Scientist: How does a small helical protein grip a surface that mixes an exposed tryptophan and nonpolar patches with glutamates and bare backbone groups? That is the problem at this site on a Prevotellaceae thioredoxin.

The target sequence is: MMNAKEINHKEFEKLVGAGSLKDFTFAGSKPAIVDFYAPWCSYCTALAPIFEELAGKYGQVADFYKADIEASPELESKFNIRTIPTLLFAQAGAEPVLMLGTMNRQQLEEKIKEIFKL

The starting binder, an 82-residue minibinder, is: SEEAEKVLEEEPEDPDKLENRARFRRKVIRELQKEMKEYERKGKDERIRKRIIRIARYILRKVSKKHFLLRQHARELLEELQ

The predicted pose of the binder on its target:
């Protein structure tokens, strides 16, 4: 079983939240990180094992999701995603953060801890 | 491949046109990925390169502009391979 959960647009709204970055209603019970990817994206493929490893390590304190923007193009337009992989960090009481997902393991782990205050 | 050529000649079915177009777009993406893998495996074979170019041009001609990332990927492939 994969540690990161694949979600579509409807599942994103139910599990992560609804609205724009500036007016976002977080729906999760834990901080959430979403990997927006496409199947043809080489950098996305390179990120996948790193994301899965960190999902295993931090899964008790954060939810890790993957969303294929070809299967859910609504997510590409909603967040105006112009590059992939792109990571969304969402949590209660804070505005969501988008950033480029072209990171090594150490960089991503540091961002997760920094943003979610772990 | 012959499957890639067939896909480029097809039109999405109606009814529920948006769902059928989405299914067809994903089929085109699968064929592109298959050709790219063969391209690397076979030492960047010229015939495979030309098929990839045809698929990328097809994407830019037929796939809606709302699919920015896919269309950008197609443009980057053309820039690299032509």
């Amino acid at each position: 079983m994969m540690n990161a959960k694949e979600i579509n647009h409807k599942e994103f709204e139910k599990l992560v939240g609804a609205g724009s970055l500036k007016d976002f209603t977080f729906a999760g019970s834990k901080p959430a990180i979403v990997d927006f990817y496409a199947p043809w994206c080489s950098y996305c493929t390179a990120l996948a094992p790193i994301f899965e490893e960190l999902a295993g390590k931090y899964g008790q304190v954060a939810d890790f999701y993957k969303a294929d923007i070809e299967a859910s193009p609504e997510l590409e337009s909603k967040f105006n995603i112009r590059t992939i992989p792109t990571l969304l960090f969402a949590q209660a009481g804070a505005e969501p953060v988008l950033m480029l997902g072209t990171m090594n393991r150490q960089q991503l782990e540091e961002k997760i801890k920094e943003i979610f205050k772990l | 491949s012959e499957e890639a050529e067939k896909v480029l000649e097809e039109e999405p079915e109606d009814p529920d046109k948006l769902e059928n177009r989405a299914r067809f777009r994903r089929k085109v993406i699968r064929e592109l990925q298959k050709e790219m893998k063969e391209y690397e495996r076979k030492g960047k074979d010229e015939r495979i390169r030309k098929r990839i170019i045809r698929i990328a041009r097809y994407i830019l001609r037929k796939v809606s502009k709302k699919h920015f990332l896919l269309r950008q990927h197609a443009r980057e492939l053309l820039e690299e391979l032509q």

Colleague: Every structure and outcome here is a computer prediction, with nothing measured. At the start, the binder's helix 2 offers R25 to target E70, and I29 and Q33 to the loop around target W40. From helix 4, binder L69, L70 and H73 also meet W40, while F68 lies against target R82.

Scientist: What does F68→L do in the binder's helix 4?

Colleague: The predicted effect is strongly negative. Leucine still touches target R82, but the backbone hydrogen bond to target E76 goes. A flat ring probably suits the arginine better than a branched chain does.

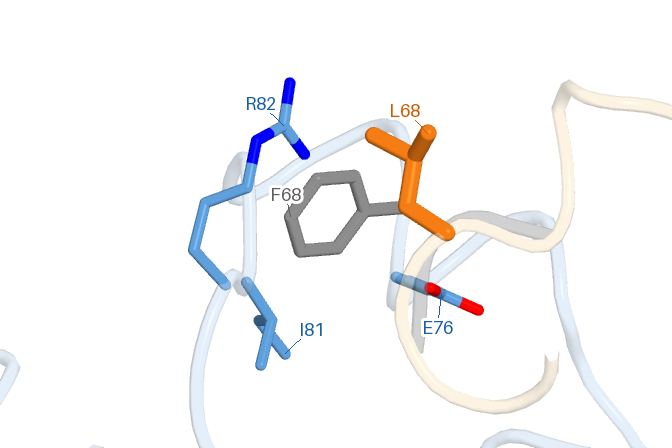
F68→L beside target E76, I81 and R82, with the old side chain gray, the new one orange and target residues blue. Here and below, any dashes link polar atoms that lie close in one sampled model; some don't hold up in repeat predictions, and the text doesn't count them.

Scientist: And R25→N, in helix 2?

Colleague: That is predicted to be negative. Arginine forms a salt bridge with target E70 and hydrogen-bonds to its backbone, whereas short, neutral asparagine hardly reaches it. New contacts from binder L18 and A22 to target P73 apparently fail to compensate.

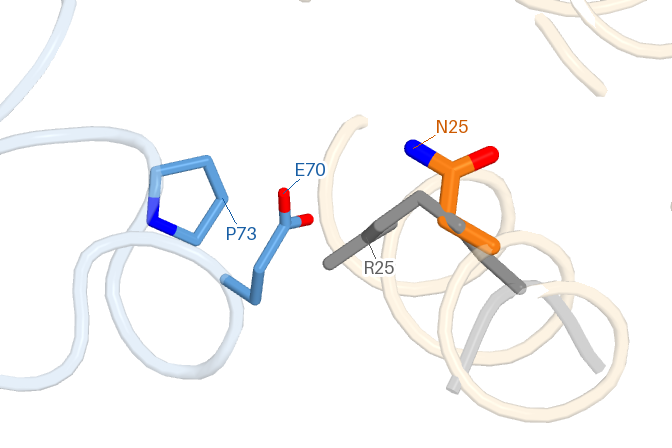
R25→N near target E70 and P73.

Scientist: What about the binder's own E76→Q, in helix 4?

Colleague: The predicted effect is positive, so this becomes the running best. The glutamate has no lasting contact, but glutamine, which can donate hydrogen bonds, finds the backbone of target S42. The pose also shifts: binder L18 meets target P73, R25 adds a salt bridge to target E76, and R26 takes over the bond to E70's backbone, while I29 and Q33 give up some contacts. The benefit may come from the whole rearrangement.

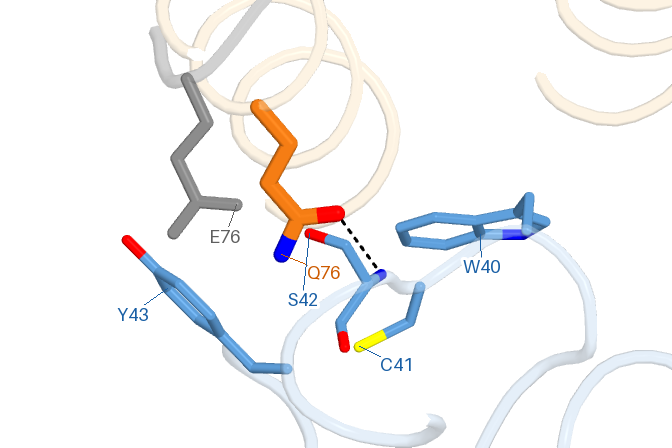
E76→Q near target W40, C41, S42 and Y43, with the old binder laid onto the new pose.

Scientist: With Q76 in place, how does I29→T fare in helix 2?

Colleague: It has a large negative effect in the prediction. Both residues touch target W40, but threonine is smaller and more polar, and probably covers the ring less well. The pose shifts, undoing the contacts just gained by binder L18, R25 and R26.

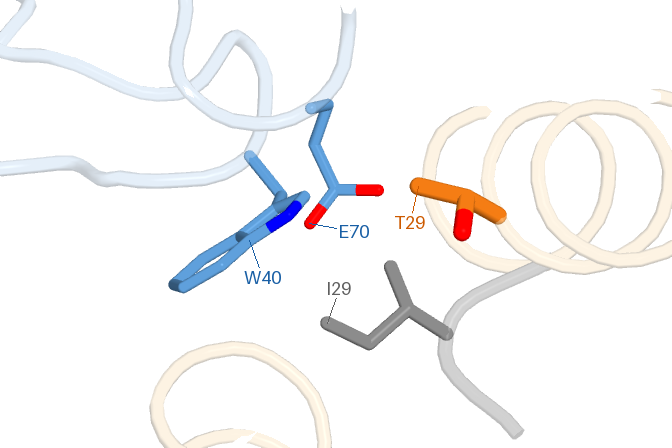
I29→T beside target W40 and E70.

Scientist: Suppose R25→E reverses the charge on helix 2.

Colleague: The prediction is strongly negative. Arginine bridges target E70 and E76, and with glutamate no reliable binding arrangement emerges. Repulsion between the acids is the likely cause.

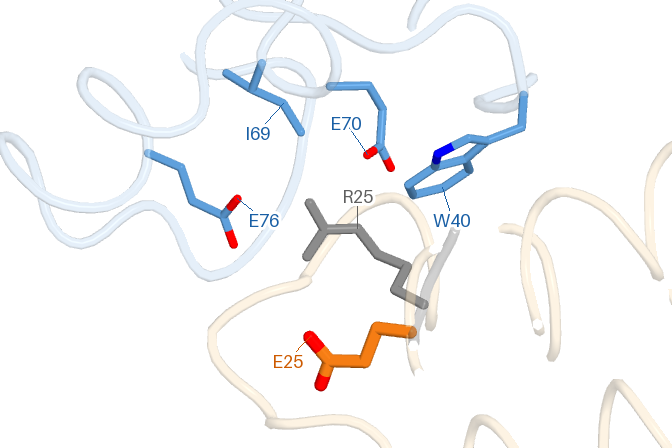
R25→E laid onto the earlier design's pose, near target W40, I69, E70 and E76.

Scientist: What happens with F68→K?

Colleague: Here the predicted effect is heavily negative. The contact with target R82 disappears, and the binder shifts toward its starting contacts, including a backbone bond from this position to target E76. Lysine lacks a ring and shares the arginine's charge, and either could matter. Since that backbone bond returns without rescuing the design, it seems insufficient alone.

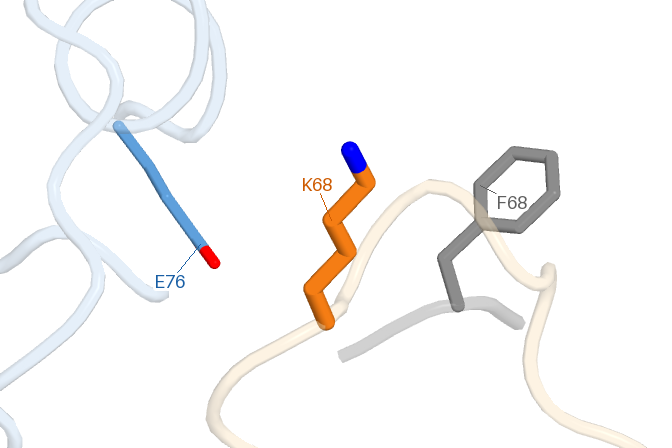
F68→K near target E76, with the old binder laid onto the new pose.

Scientist: And its helix 4 neighbor, with L69→A?

Colleague: That step is also predicted to be strongly negative. Leucine nestles among target W40, I69, E76, T83 and I84. Alanine keeps only W40 and makes a backbone bond to target E76, as the pose shifts. A methyl group presumably leaves too much of this largely nonpolar patch uncovered.

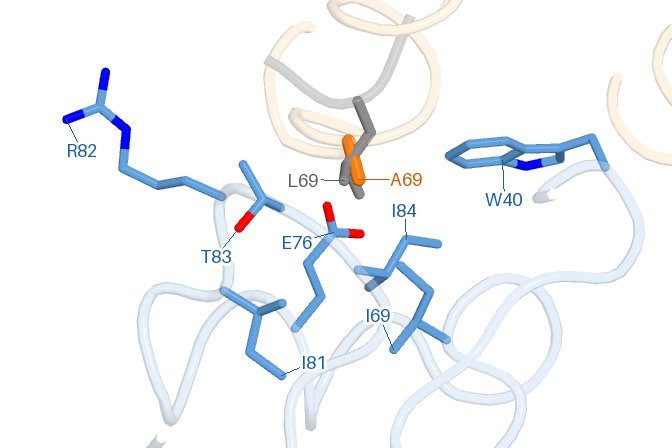
L69→A among target W40, I69, E76, I81, R82, T83 and I84.

Scientist: Farther along helix 4, what does E79→G do?

Colleague: Its predicted effect is neutral, so the running best keeps E79. The hydrogen bond to target Y43 is lost, while binder Q76 gains bonds to target W40 and S42. These may offset each other, or the exposed bond may be worth little.

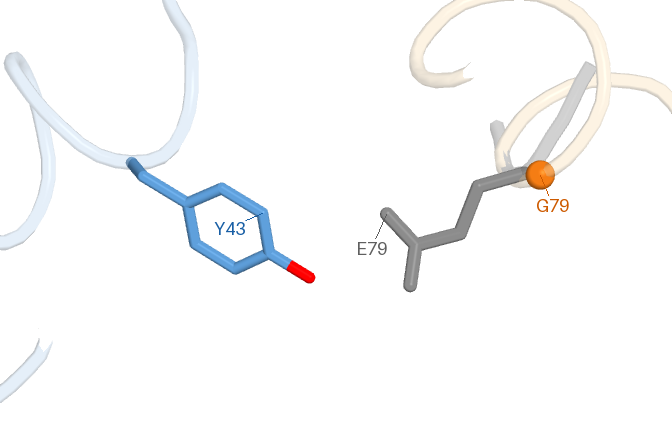
E79→G near target Y43.

Scientist: How about H73→F in the same helix?

Colleague: The prediction is positive, and F73 joins Q76 in the running best. Both rings lie against target W40, but phenylalanine is larger and less polar, which plausibly suits tryptophan. Binder Q76 also gains bonds to W40's backbone and to target S42, though those appear in the neutral E79→G step too.

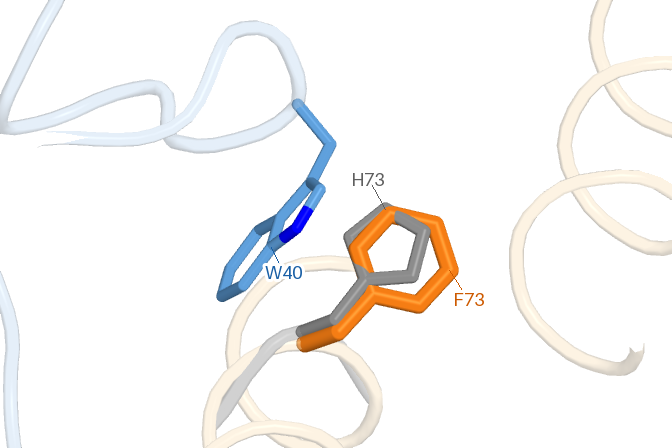
H73→F against target W40.

Scientist: What if Q76→N shortens that binder side chain?

Colleague: The effect is predicted to be negative. Glutamine bonds to the backbone of target W40 and S42 and to the serine side chain, and rests against C41. Asparagine merely grazes target Y43, and binder E80 loses its bond to S42. The amide is the same, so reach seems to be what matters.

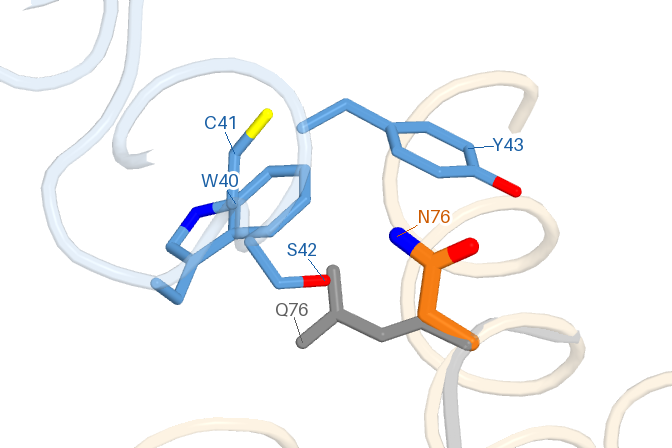
Q76→N near target W40, C41, S42 and Y43.

Scientist: Back on helix 2, what about R25→D?

Colleague: A large negative effect is predicted. Where arginine pairs with target E70 and E76, aspartate leaves the binder without a dependable pose. Shortening the acid apparently does not resolve the charge mismatch.

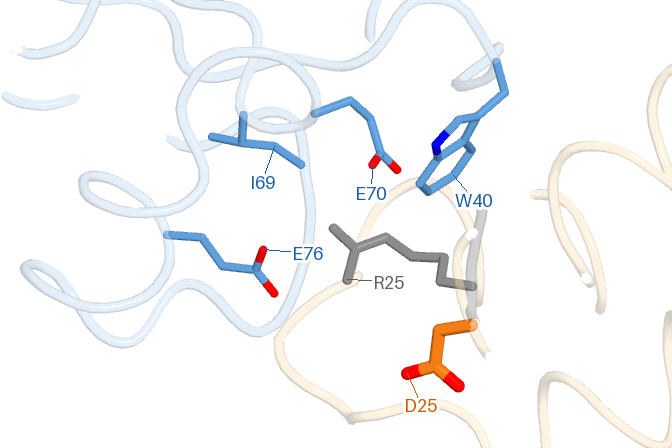
R25→D laid onto the earlier design's pose, near target W40, I69, E70 and E76.

Scientist: Does E35→L, later in helix 2, change anything?

Colleague: It comes out neutral in the prediction and is not kept. Neither side chain has a persistent contact with the target. Binder R21 gains a salt bridge to target E76, with no evident benefit.

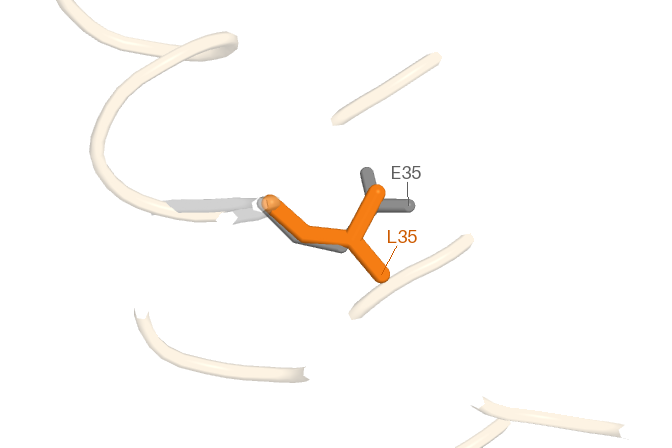
E35→L, with no target residue close enough to be drawn.

Scientist: What does F68→Y give?

Colleague: The predicted effect is negligible, and phenylalanine stays. Tyrosine preserves the packing against target R82 and adds a hydrogen bond to it. Taken with leucine and lysine, this suggests that the aromatic ring counts and the extra bond adds little.

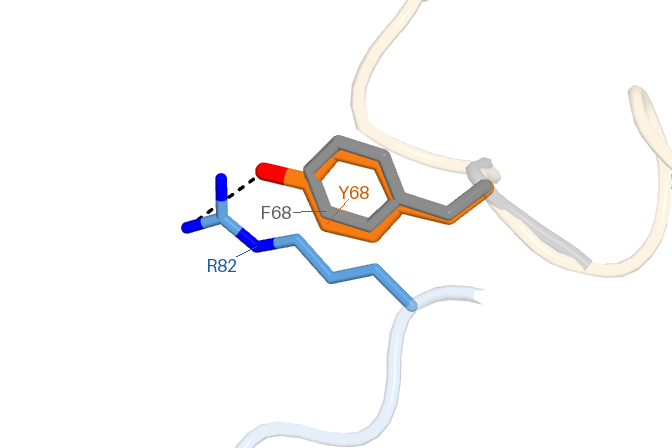
F68→Y beside target R82.

Scientist: And R25→K, which keeps the charge?

Colleague: The prediction for that replacement is negative. Lysine retains the salt bridges to target E70 and E76, so those do not explain it. Binder L18 loses contact with target E76, and binder E79 with target Y43. Arginine's broad, flat tip may hold the helix in a better position.

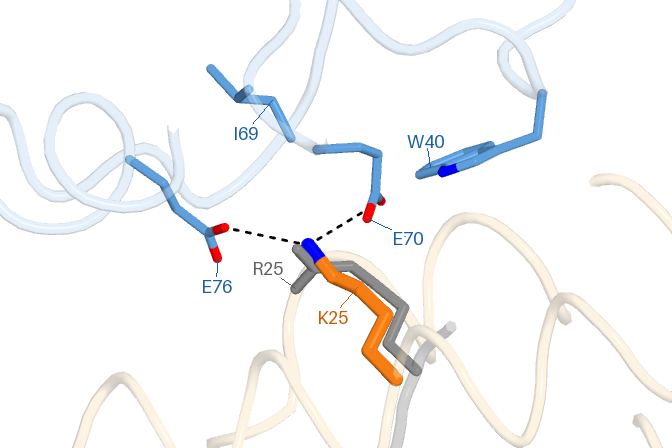
R25→K near target W40, I69, E70 and E76.

Scientist: What comes of A22→V, about a turn earlier in helix 2?

Colleague: Its predicted effect is positive, and the running best now carries V22, F73 and Q76. Alanine has no steady contact, while valine reaches target P73, probably filling a small gap beside the nonpolar proline ring. Binder R21 also pairs with target E76, and binder Q72 settles against target W40.

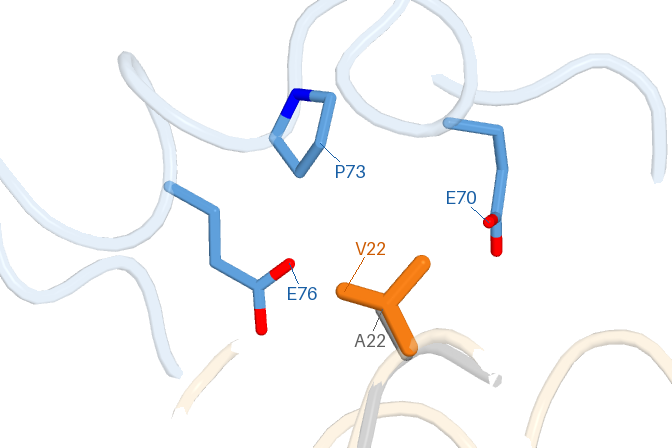
A22→V near target E70, P73 and E76.

Scientist: How does F73→Q fare on that binder?

Colleague: It is negative in the prediction. Glutamine still touches target W40 and even bonds to its backbone, but binder L18, R21 and V22 lose contacts with target S77, E76 and P73, respectively. As with histidine, a polar side chain seems a poorer partner for the tryptophan.

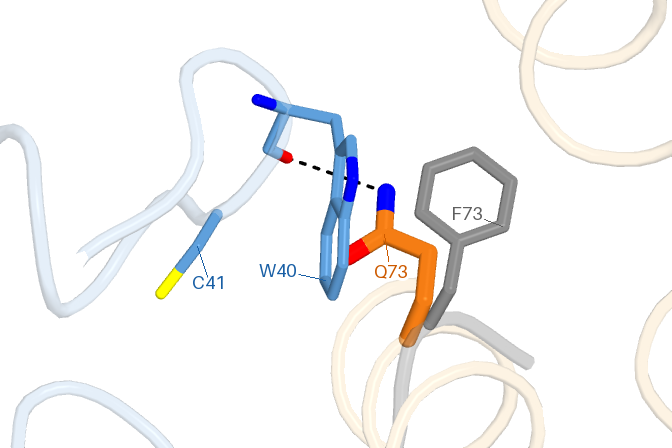
F73→Q beside target W40 and C41.

Scientist: And Q72→N, next to it in helix 4?

Colleague: The predicted effect is negative. Asparagine keeps the contact with target T83 and the bond to the backbone of target I84, but no longer reaches W40. Binder Q76 also trades its bond to W40 for one to I84. Glutamine's extra carbon probably lets it span both target loops.

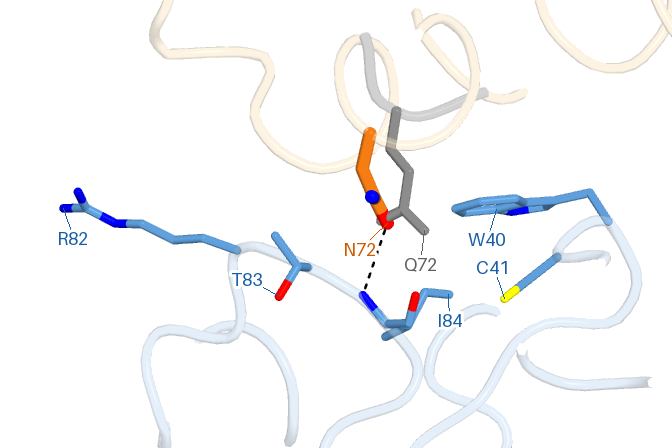
Q72→N among target W40, C41, R82, T83 and I84.

Scientist: What about L69→K in the binder?

Colleague: That gives a negative prediction. Lysine still touches target W40, forms a salt bridge with target E76 and bonds to the backbone of I81, but abandons target I69, T83 and I84. Binder R21 loses its own bridge to target E76. As with alanine, lost nonpolar packing is the likely cost.

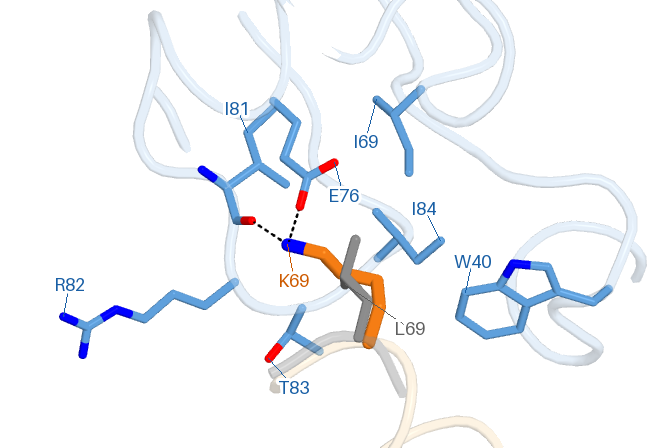
L69→K among target W40, I69, E76, I81, R82, T83 and I84.

Scientist: And R25→E, now with V22 and F73 present?

Colleague: The predicted effect is again strongly negative. The salt bridges to target E70 and E76 give way to an acid close to the latter, and binder L18 and L69 lose packing. The improvements elsewhere apparently cannot offset that repulsion.

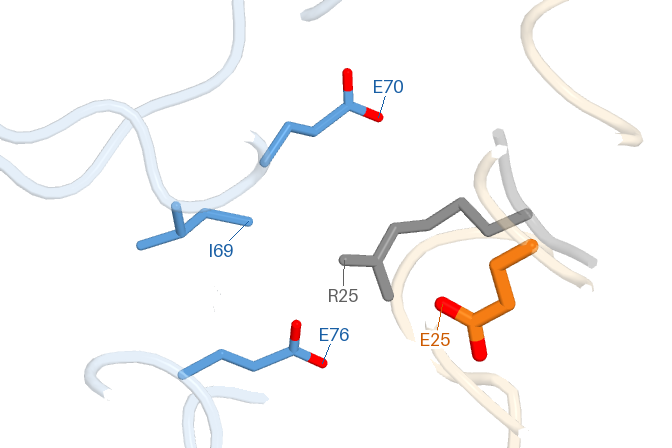
R25→E near target I69, E70 and E76.

Scientist: Which design comes out best overall?

Colleague: The one with A22→V, H73→F and E76→Q. Its predicted binding is far better than the start's, and its modelled interface is confident.

Its sequence is: SEEAEKVLEEEPEDPDKLENRVRFRRKVIRELQKEMKEYERKGKDERIRKRIIRIARYILRKVSKKHFLLRQFARQLLEELQ

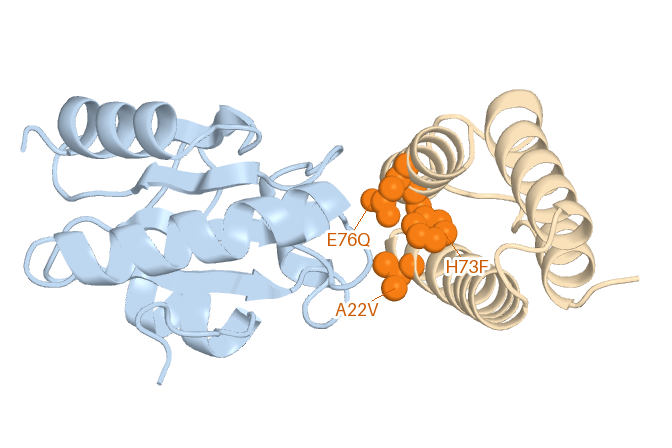
The final complex, with the target pale blue, the binder pale orange and side chains that differ from the start as orange spheres.

Scientist: So what does this target want from a binder?

Colleague: The predictions favor nonpolar cover for target W40 and its surroundings, from binder I29, L69 and F73, with V22 against target P73. They favor an aromatic ring at binder position 68 beside target R82, and arginine at 25 between target E70 and E76, flanked by binder R21 and R26. At binder positions 72 and 76 they prefer glutamines, long enough to bond to the target's loop backbone while staying close to W40. Binder positions 35 and 79 tolerate the replacements tried.

Above all, they disfavor an acid at binder position 25, loss of the ring at 68, and smaller side chains at 29 or 69. They also argue against shortening the glutamines, or trading nonpolar packing for an extra hydrogen bond or salt bridge.